# Minibinder design against a bacterial putative restriction endonuclease domain-containing protein

Target sequence: MGLADRYLPYYTVEERNKWQGDWELIEGIPYALASPSLEHQRIVKNLLVEINKYLENCDISECEVIPDVDYYISEDTVVRPDVIVVCGSLKEKITTTPKIIFEVVSPNSVRMDEHIKFELYEREGVKYYCLVYSIEDRKHIKIFHLENGKYRKVFETIDEIFEFSINSYKLLVDFSKIL

Starting binder, 69 residues: NENEIELEIIEVFKTADGKYMLHVLDVNTGIEYGIFPPIKSDEELDALSEEELKEIAQEVVEKIEERYQ

Co-folded model of the target and the binder:
């Protein structure tokens, strides 16, 4: 039996700053961030190395690849994506919509990454959303591209090269080097 | 959702702003929530059983899940 005055809890980014531990906040709801596994961190490192090498080799100086940084969406929403590619003049806080977000998916994060964050990033206009599955027996990558306000799966691979189109640039990622 | 929501309380702690937070795991989805029950003192917290805390958390998680239906 519910209480007559029950309401969905709602908290702000300002309030989150007062909490111990690492929390994401999505539309006012706190979600705990888990400590990443070794395999998770290897994938993140590989993404950073490969993407940063490409950006440098092609003199794409206006874009950066960044791990594990808070992305401030609104007063009630802040997330910490595993890897982002963000372009333009950056401030101390990341408030600019990333062009690409990678989330490394474990068995315990499927609901968050495939549903909650999928819808959030789609609504925010993130051009590419990449799910990098580190789940035993299911290691692969799914890439979604934003088309007319909706994500469409445009690629699924274990080890192939994918070409992202961001602004006026092409960014190639060799996924044989990631998993 | 039509499957039962199964929660486990990972911990209960007091935040720096004086609120009590339940750190709760949904065992079926793997999502870990922060839930602030309407508890104003250590005495009120001590008066609630783990089962009562889970009931509070259950109601909150059910409403959150409805948001993403």
């Amino acid at each position: 039996m519910g209480l007559a005055d029950r309401y969905l809890p709602y908290y702000t980014v300002e309030e989150r700053n007062k909490w111990q531990g690492d929390w994401e906040l999505i539309e006012g709801i706190p979600y705990a961030l888990a400590s990443p596994s070794l395999e998770h961190q290897r994938i993140v490192k590989n993404l950073l190395v490969e993407i940063n090498k490409y950006l440098e080799n092609c003199d794409i100086s206006e874009c950066e690849v960044i791990p594990d940084v808070d992305y401030y969406i609104s007063e009630d929403t802040v997330v910490r994506p595993d890897v982002i590619v963000v372009c333009g003049s950056l401030k101390e806080k990341i408030t600019t919509t990333p062009k690409i977000i990678f989330e490394v998916v474990s068995p315990n994060s499927v609901r968050m990454d495939e549903h909650i964050k999928f819808e959030l990033y789609e609504r925010e206009g993130v051009k590419y959303y990449c799910l990098v599955y580190s789940i035993e027996d299911r290691k692969h990558i799914k890439i979604f591209h934003l088309e007319n306000g909706k994500y469409r799966k445009v690629f699924e691979t274990i080890d192939e090269i994918f070409e992202f189109s961001i602004n006026s640039y092409k960014l190639l990622v060799d996924f044989s080097k990631i998993l | 959702n039509e499957n039962e929501i199964e929660l486990e309380i990972i911990e209960v702690f007091k935040t720096a702003d004086g609120k009590y937070m339940l750190h709760v795991l949904d065992v079926n989805t793997g999502i870990e929530y922060g839930i602030f029950p309407p508890i104003k003192s250590d005495e009120e917290l001590d008066a609630l059983s783990e089962e009562e805390l889970k009931e509070i958390a259950q109601e909150v998680v059910e409403k959150i899940e409805e948001r993403y239906q």

The site centres on a target strand running from Ile29 to Ala32, which pairs with binder strand 3 through backbone hydrogen bonds. Binder strands 1 and 2 cover target Trp19, Gln20 and Trp23, while binder helix 2 lies against target Leu8, Pro9, Glu27 and Ile29. Target Arg111 and Ile116 add contacts from a helical region.

The structures and the effects of each mutation are inferred by computation, not measured. Each trial mutates the working design, meaning the best binder so far.

## Strands 1 and 3 and their neighbours

Trial 1 changes threonine 29 to tryptophan, isoleucine 31 to tyrosine and isoleucine 64 to tryptophan. For this variant, the predicted strength of binding shrinks sharply. Binder Trp29 still meets target Arg111, binder Tyr31 adds target Met112 and Ile116, and binder Trp64 adds target Pro9 and Pro30. Elsewhere, contact with target Lys18 and a salt bridge to target Glu15 disappear. Three larger rings may disturb how the binder sits, though the contacts do not explain so large a drop.

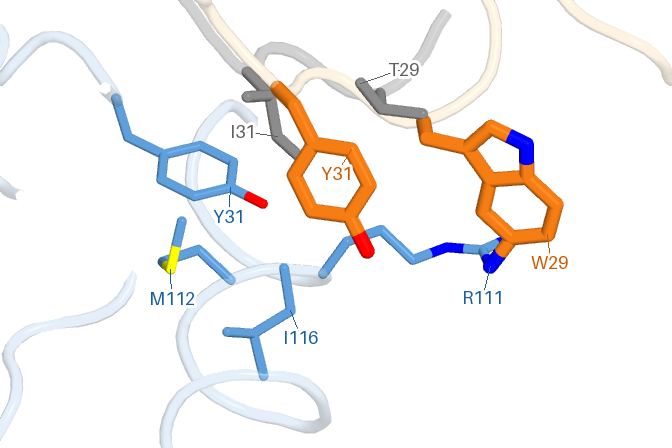
Isoleucine 31 to tyrosine and threonine 29 to tryptophan, with old side chains gray, new ones orange, and target Tyr31, Arg111, Met112 and Ile116 blue. Each close-up shows one of several predicted models, with close polar atoms joined by dashes; a bond that most other predictions lack is treated as absent in the text.

Trial 2 changes threonine 15 to glutamine and isoleucine 56 to glutamate. Versus the working design, it is predicted to bind better. On strand 1, Thr15 touches only target Trp19, whereas the longer Gln15 also rests against target Gln20 and hydrogen bonds to its backbone. Binder position 56 has no stable contact either way, so Gln15 is the likelier cause, although it is not tested alone. The target Lys18 and Glu15 contacts vanish here too, suggesting they are dispensable. Both mutations are carried forward.

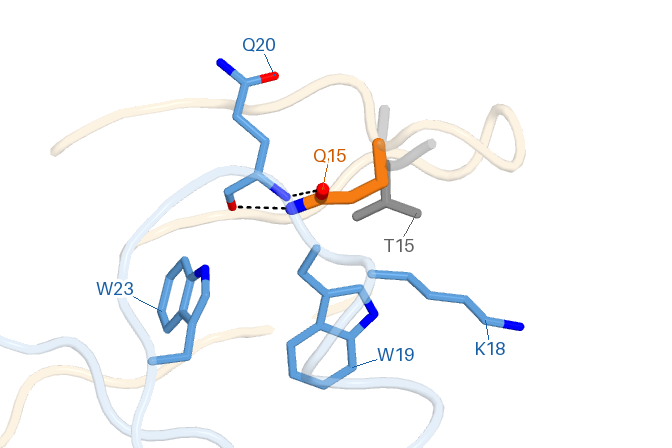
Threonine 15 to glutamine, beside target Lys18, Trp19, Gln20 and Trp23.

Trial 3 changes glutamate 32 to glutamine and glycine 34 to isoleucine. With these, the modelled association with the target seems to deteriorate. Both strand 3 positions keep their backbone hydrogen bonds, to target Ala32 and Pro30 respectively. Binder Ile34 now presses against target Trp23 and the paired strand, while binder His23 loses target Trp23 and binder Met21 loses target Pro30. A branched side chain here probably crowds its neighbours.

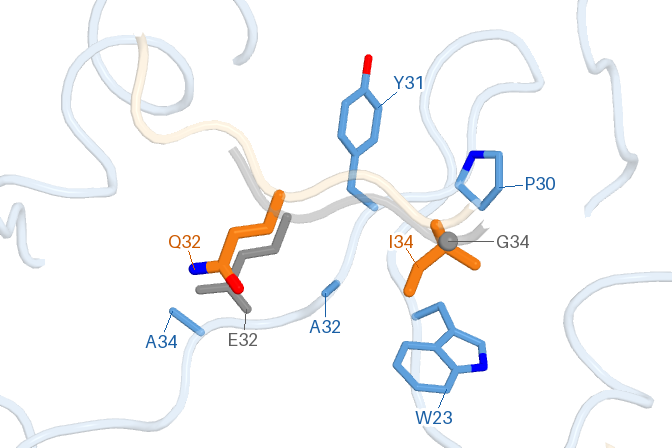
Glycine 34 to isoleucine and glutamate 32 to glutamine, beside target Trp23, Pro30, Tyr31 and Ala32.

Trial 4 changes phenylalanine 13 to tyrosine and glutamate 32 to glutamine. Predicted affinity is retained from the working design. Either ring at binder position 13 covers target Gln20, Gly21 and Trp23, and the hydroxyl finds no new partner. Binder position 32 bonds through its backbone, which may explain why its charge seems to matter little. Neither mutation is kept.

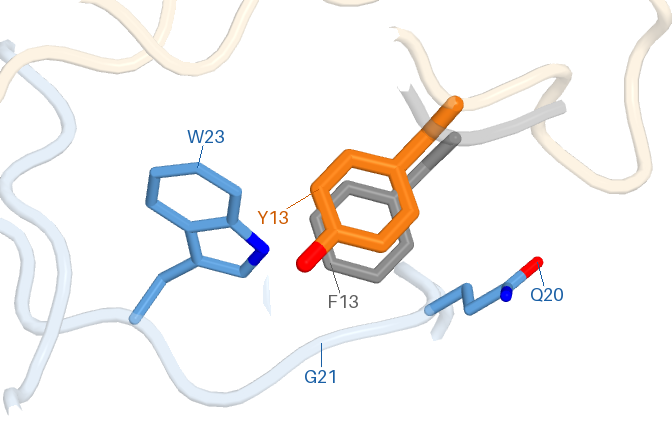
Phenylalanine 13 to tyrosine, beside target Gln20, Gly21 and Trp23.

## The tryptophan patch and the surface around Pro9

Trial 5 changes methionine 21 to arginine, threonine 29 to lysine and arginine 67 to leucine. This variant is expected to bind far less tightly than the working design. It cannot be placed reliably on the target, so only the old contacts offer clues. Arg21 puts a charge where methionine lies on target Trp19, Trp23 and Pro30. Binder Lys29 may repel target Arg111, and Leu67 cannot form the salt bridge to target Glu27. Any of these could contribute.

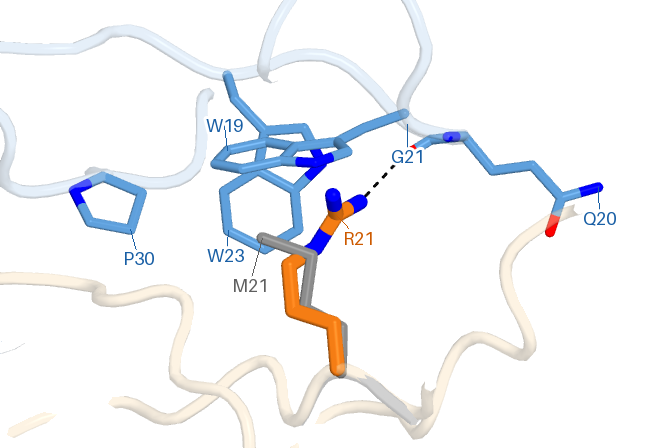
Methionine 21 to arginine, with target Trp19, Trp23 and Pro30.

Trial 6 changes phenylalanine 13 to leucine, phenylalanine 36 to aspartate and isoleucine 64 to threonine. The resulting interface is predicted to bind worse. Binder position 13 keeps only target Trp23, loop position 36 keeps target Tyr11 but loses Trp19, and helix position 64 keeps target Ile29 but loses Pro9. Each substitution covers less of the target, a plausible shared cause.

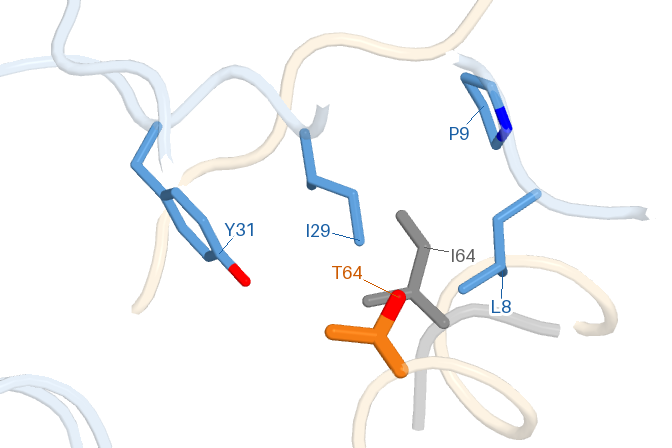
Isoleucine 64 to threonine, beside target Leu8, Pro9, Ile29 and Tyr31.

Trial 7 changes histidine 23 to alanine, glutamate 32 to glutamine and isoleucine 64 to phenylalanine. For this variant, the computed strength of binding grows. Binder Ala23 still touches target Trp23 but gives up target Ala32, while Gln32 preserves the strand pairing. Phe64 extends its predecessor's contacts with target Pro9 and Ile29 to Leu8 and Pro30, and binder Tyr68 gains a hydrogen bond to target Tyr31. Less crowding on strand 2 or broader packing from the helix could help, but the trial cannot separate the three mutations. All are carried forward.

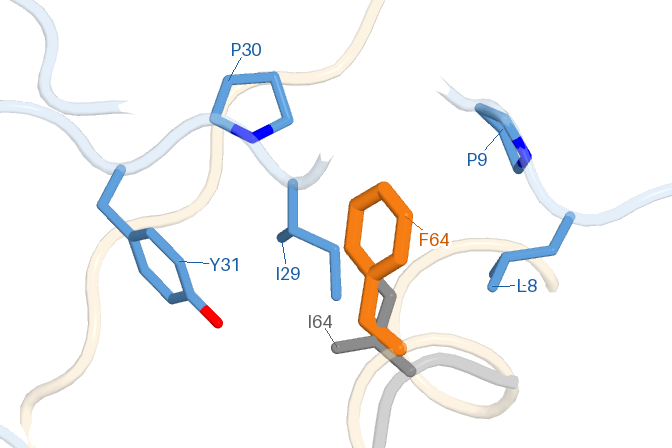
Isoleucine 64 to phenylalanine, beside target Leu8, Pro9, Ile29 and Pro30.

Trial 8 changes glutamine 15 to asparagine, alanine 23 to histidine and glutamine 32 to glutamate. Versus the working design, it is predicted to bind worse. The shorter Asn15 keeps the hydrogen bond to target Gln20 but no longer rests against that residue. Binder His23 regains target Ala32, while binder Met21 loses target Pro30. The shortened amide, the two reversions or both may be responsible, and retaining Phe64 does not prevent the decline.

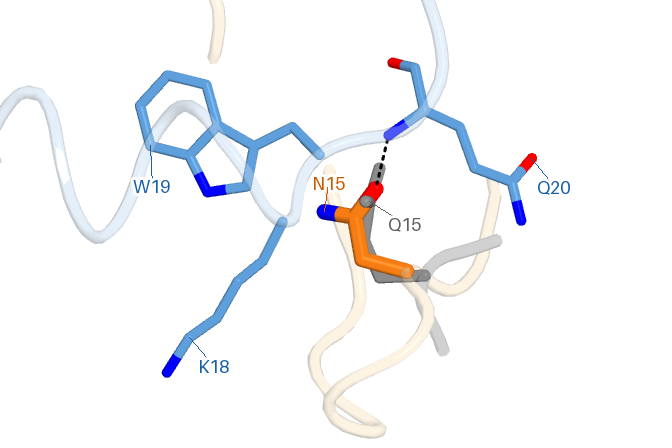
Glutamine 15 to asparagine, beside target Lys18, Trp19 and Gln20.

Trial 9 changes isoleucine 10 to leucine and methionine 21 to glutamine. With these, the modelled association seems to hold. Binder position 10 makes no lasting contact. Gln21 loses target Pro30 but still lies on Trp19 and Trp23, so a neutral side chain of similar length appears adequate. The working design is unchanged.

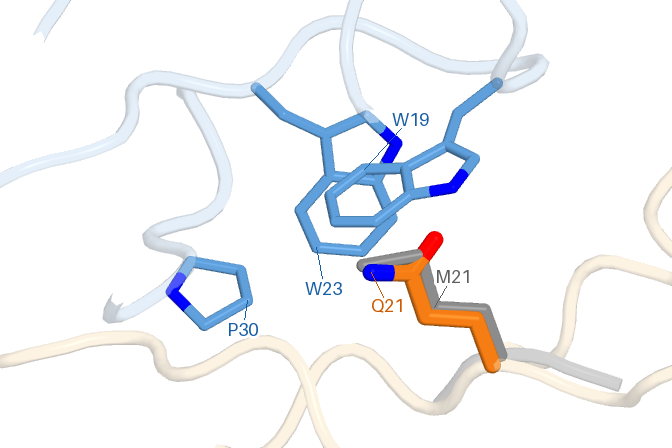
Methionine 21 to glutamine, beside target Trp19, Trp23 and Pro30.

## The loops flanking strand 3 and the face of helix 2

Trial 10 changes phenylalanine 36 to tryptophan, phenylalanine 64 to isoleucine and arginine 67 to leucine. Predicted affinity is greatly diminished versus the working design. Trp36 adds bulk but reaches only the same target residues, Tyr11 and Trp19. Ile64 loses target Pro30, and Leu67 trades a salt bridge and hydrogen bond to target Glu27 for contact with target Leu8. A poorly fitting ring, the altered helix face or their combination may explain the drop.

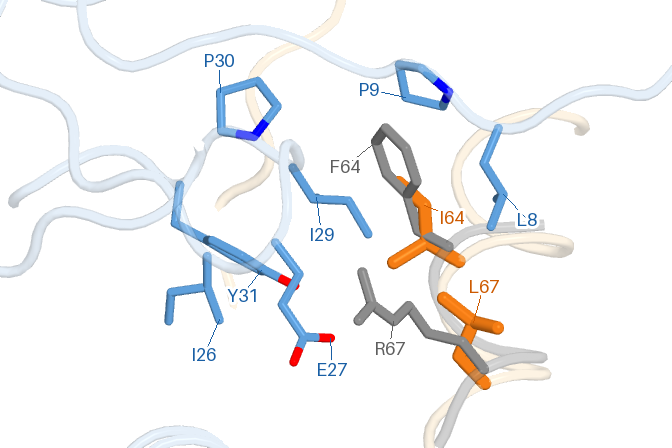
Phenylalanine 64 to isoleucine and arginine 67 to leucine, beside target Leu8, Pro9, Glu27, Ile29 and Pro30.

Trial 11 changes threonine 29 to asparagine, glutamine 32 to histidine and phenylalanine 36 to leucine. This variant is expected to bind much less tightly than the working design. No dependable bound arrangement emerges, leaving its contacts unknown. The replaced residues meet target Arg111, Ala32 and the Tyr11 and Trp19 pair respectively, so the mutations may unsettle both ends of the binder's pairing strand at once.

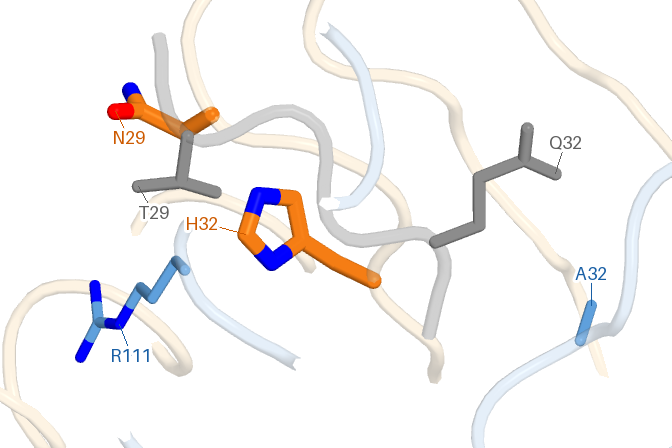
Glutamine 32 to histidine and threonine 29 to asparagine, with target Ala32 and Arg111.

Trial 12 changes methionine 21 to glutamine, valine 60 to isoleucine and glutamate 62 to asparagine. The interface is predicted to bind about the same. Gln21 again covers both target tryptophans, Ile60 only grazes target Pro9 where valine sits against it, and position 62 has no stable contact. Binder Glu65 gains a salt bridge to target Arg111, possibly offsetting the lost packing. None of the mutations is kept.

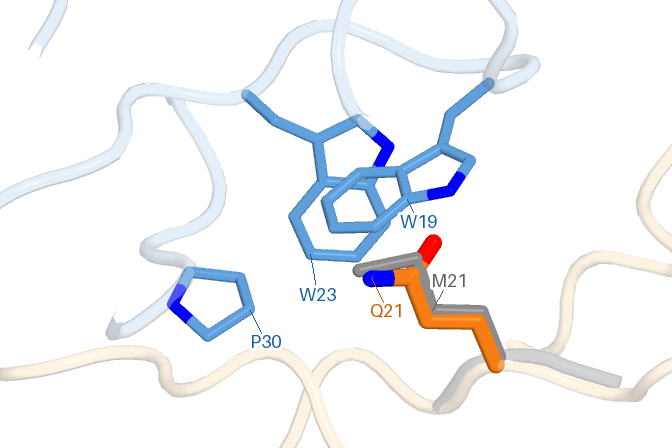
Methionine 21 to glutamine, with target Trp19, Trp23 and Pro30.

Trial 13 changes arginine 67 to asparagine and tyrosine 68 to alanine. For this variant, the computed strength of binding persists. Asn67 touches target Leu8 in place of Glu27 and Ile29, and Ala68 loses both the hydrogen bond to target Tyr31 and the contact with target Ile116. These interactions at the helix end apparently add little, perhaps because water competes for the polar groups. The working design stays as it is.

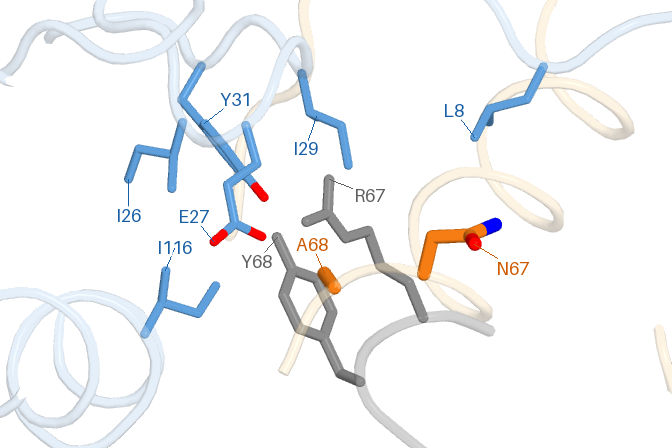
Arginine 67 to asparagine and tyrosine 68 to alanine, beside target Leu8, Glu27, Tyr31 and Ile116.

## The surfaces facing target Ile29 and Gln20

Trial 14 changes isoleucine 9 to leucine, methionine 21 to glutamine and phenylalanine 64 to isoleucine. Versus the working design, it is predicted to bind about equally well. Binder position 9 has no lasting contact, Gln21 behaves as before, and Ile64 keeps only target Ile29. The ring at 64 therefore seems optional, which cautions against crediting it alone for trial 7 or blaming its loss alone for trial 10. Nothing is carried forward.

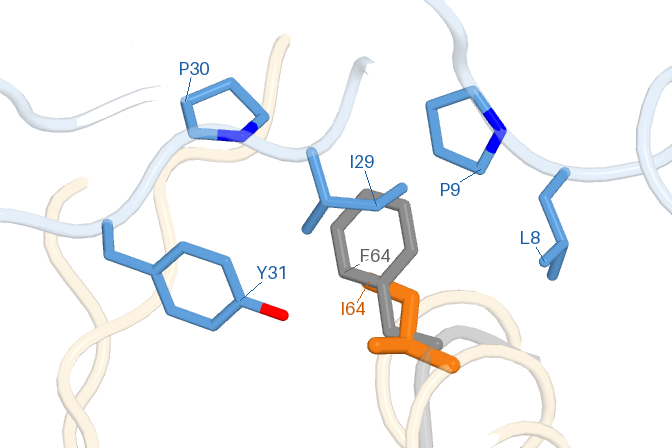
Phenylalanine 64 to isoleucine, beside target Leu8, Pro9, Ile29 and Pro30.

Trial 15 changes phenylalanine 13 to leucine and glutamine 15 to alanine. With these, the modelled association seems to deteriorate severely. Leu13 keeps target Trp23 but loses Gln20 and Gly21. Ala15 loses its hold on target Trp19 and Gln20, including the hydrogen bond. Together the mutations appear to release strand 1 from this target loop, though their separate shares are unknown.

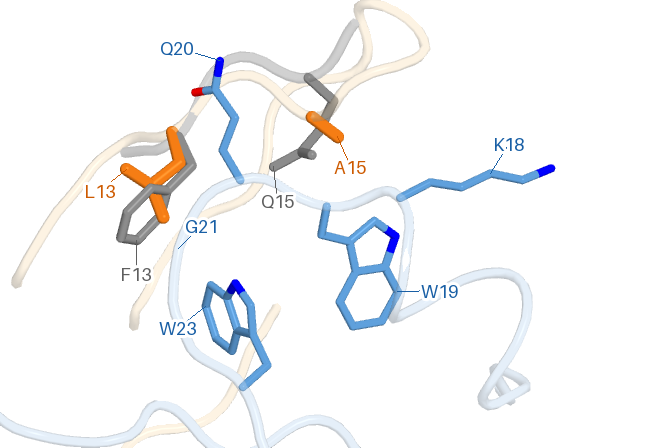
Phenylalanine 13 to leucine and glutamine 15 to alanine, beside target Trp19, Gln20, Gly21 and Trp23.

Trial 16 changes glutamate 2 to methionine, phenylalanine 64 to isoleucine and tyrosine 68 to phenylalanine. Predicted affinity is retained from the working design. Binder position 2 has no stable contact. Ile64 loses target Pro30 but keeps Leu8, Pro9 and Ile29, while Phe68 keeps target Ile116 without the hydrogen bond to target Tyr31. This part of the helix again looks tolerant. The mutations are not kept.

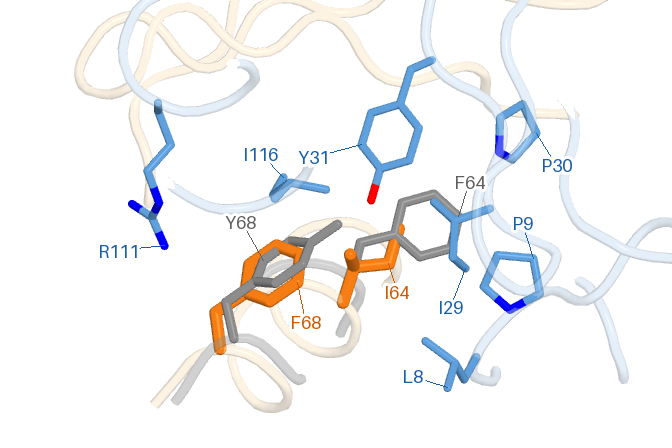
Phenylalanine 64 to isoleucine and tyrosine 68 to phenylalanine, beside target Leu8, Pro9, Ile29, Tyr31 and Ile116.

## The whole interface

The best design overall comes from trial 7: NENEIELEIIEVFKQADGKYMLAVLDVNTGIQYGIFPPIKSDEELDALSEEELKEEAQEVVEKFEERYQ

It carries threonine 15 to glutamine, histidine 23 to alanine, glutamate 32 to glutamine, isoleucine 56 to glutamate and isoleucine 64 to phenylalanine. It is predicted to bind better than the starting binder, with a confidently modelled interface.

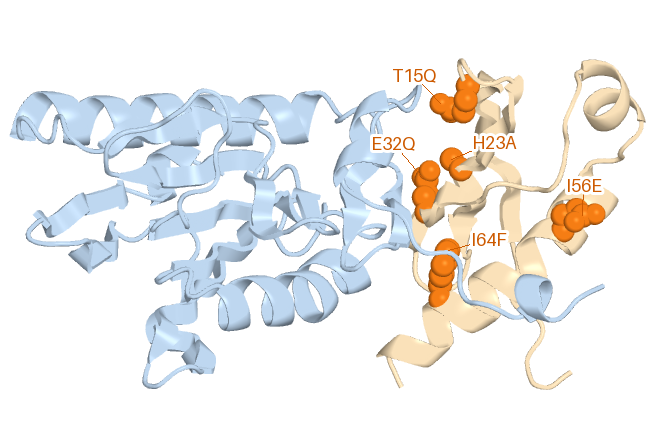
The final complex, with the target pale blue, the binder pale orange and side chains that differ from the start as orange spheres.

The predictions favor a binder that pairs its backbone at positions 32 and 34 with target Ala32 and Pro30 and covers the neighbouring tryptophan patch. That means an aromatic ring at binder position 13, glutamine at 15 to reach target Gln20, a neutral methionine or glutamine at 21, and phenylalanine at 36 against target Tyr11 and Trp19. Small residues, alanine at 23 and glycine at 34, appear to leave room for this packing. On helix 2, phenylalanine or isoleucine at 64 suits the nonpolar surface around target Ile29, while the polar contacts from 67 and 68 seem dispensable.

The predictions disfavor trimming binder positions 13 and 15 together, or placing bulky aromatics at 29, 31 and 64 together. Replacing Thr29, Gly34 or Phe36, or introducing arginine at 21 or leucine at 67, also accompanies weaker predicted binding, although each is seen only alongside other mutations.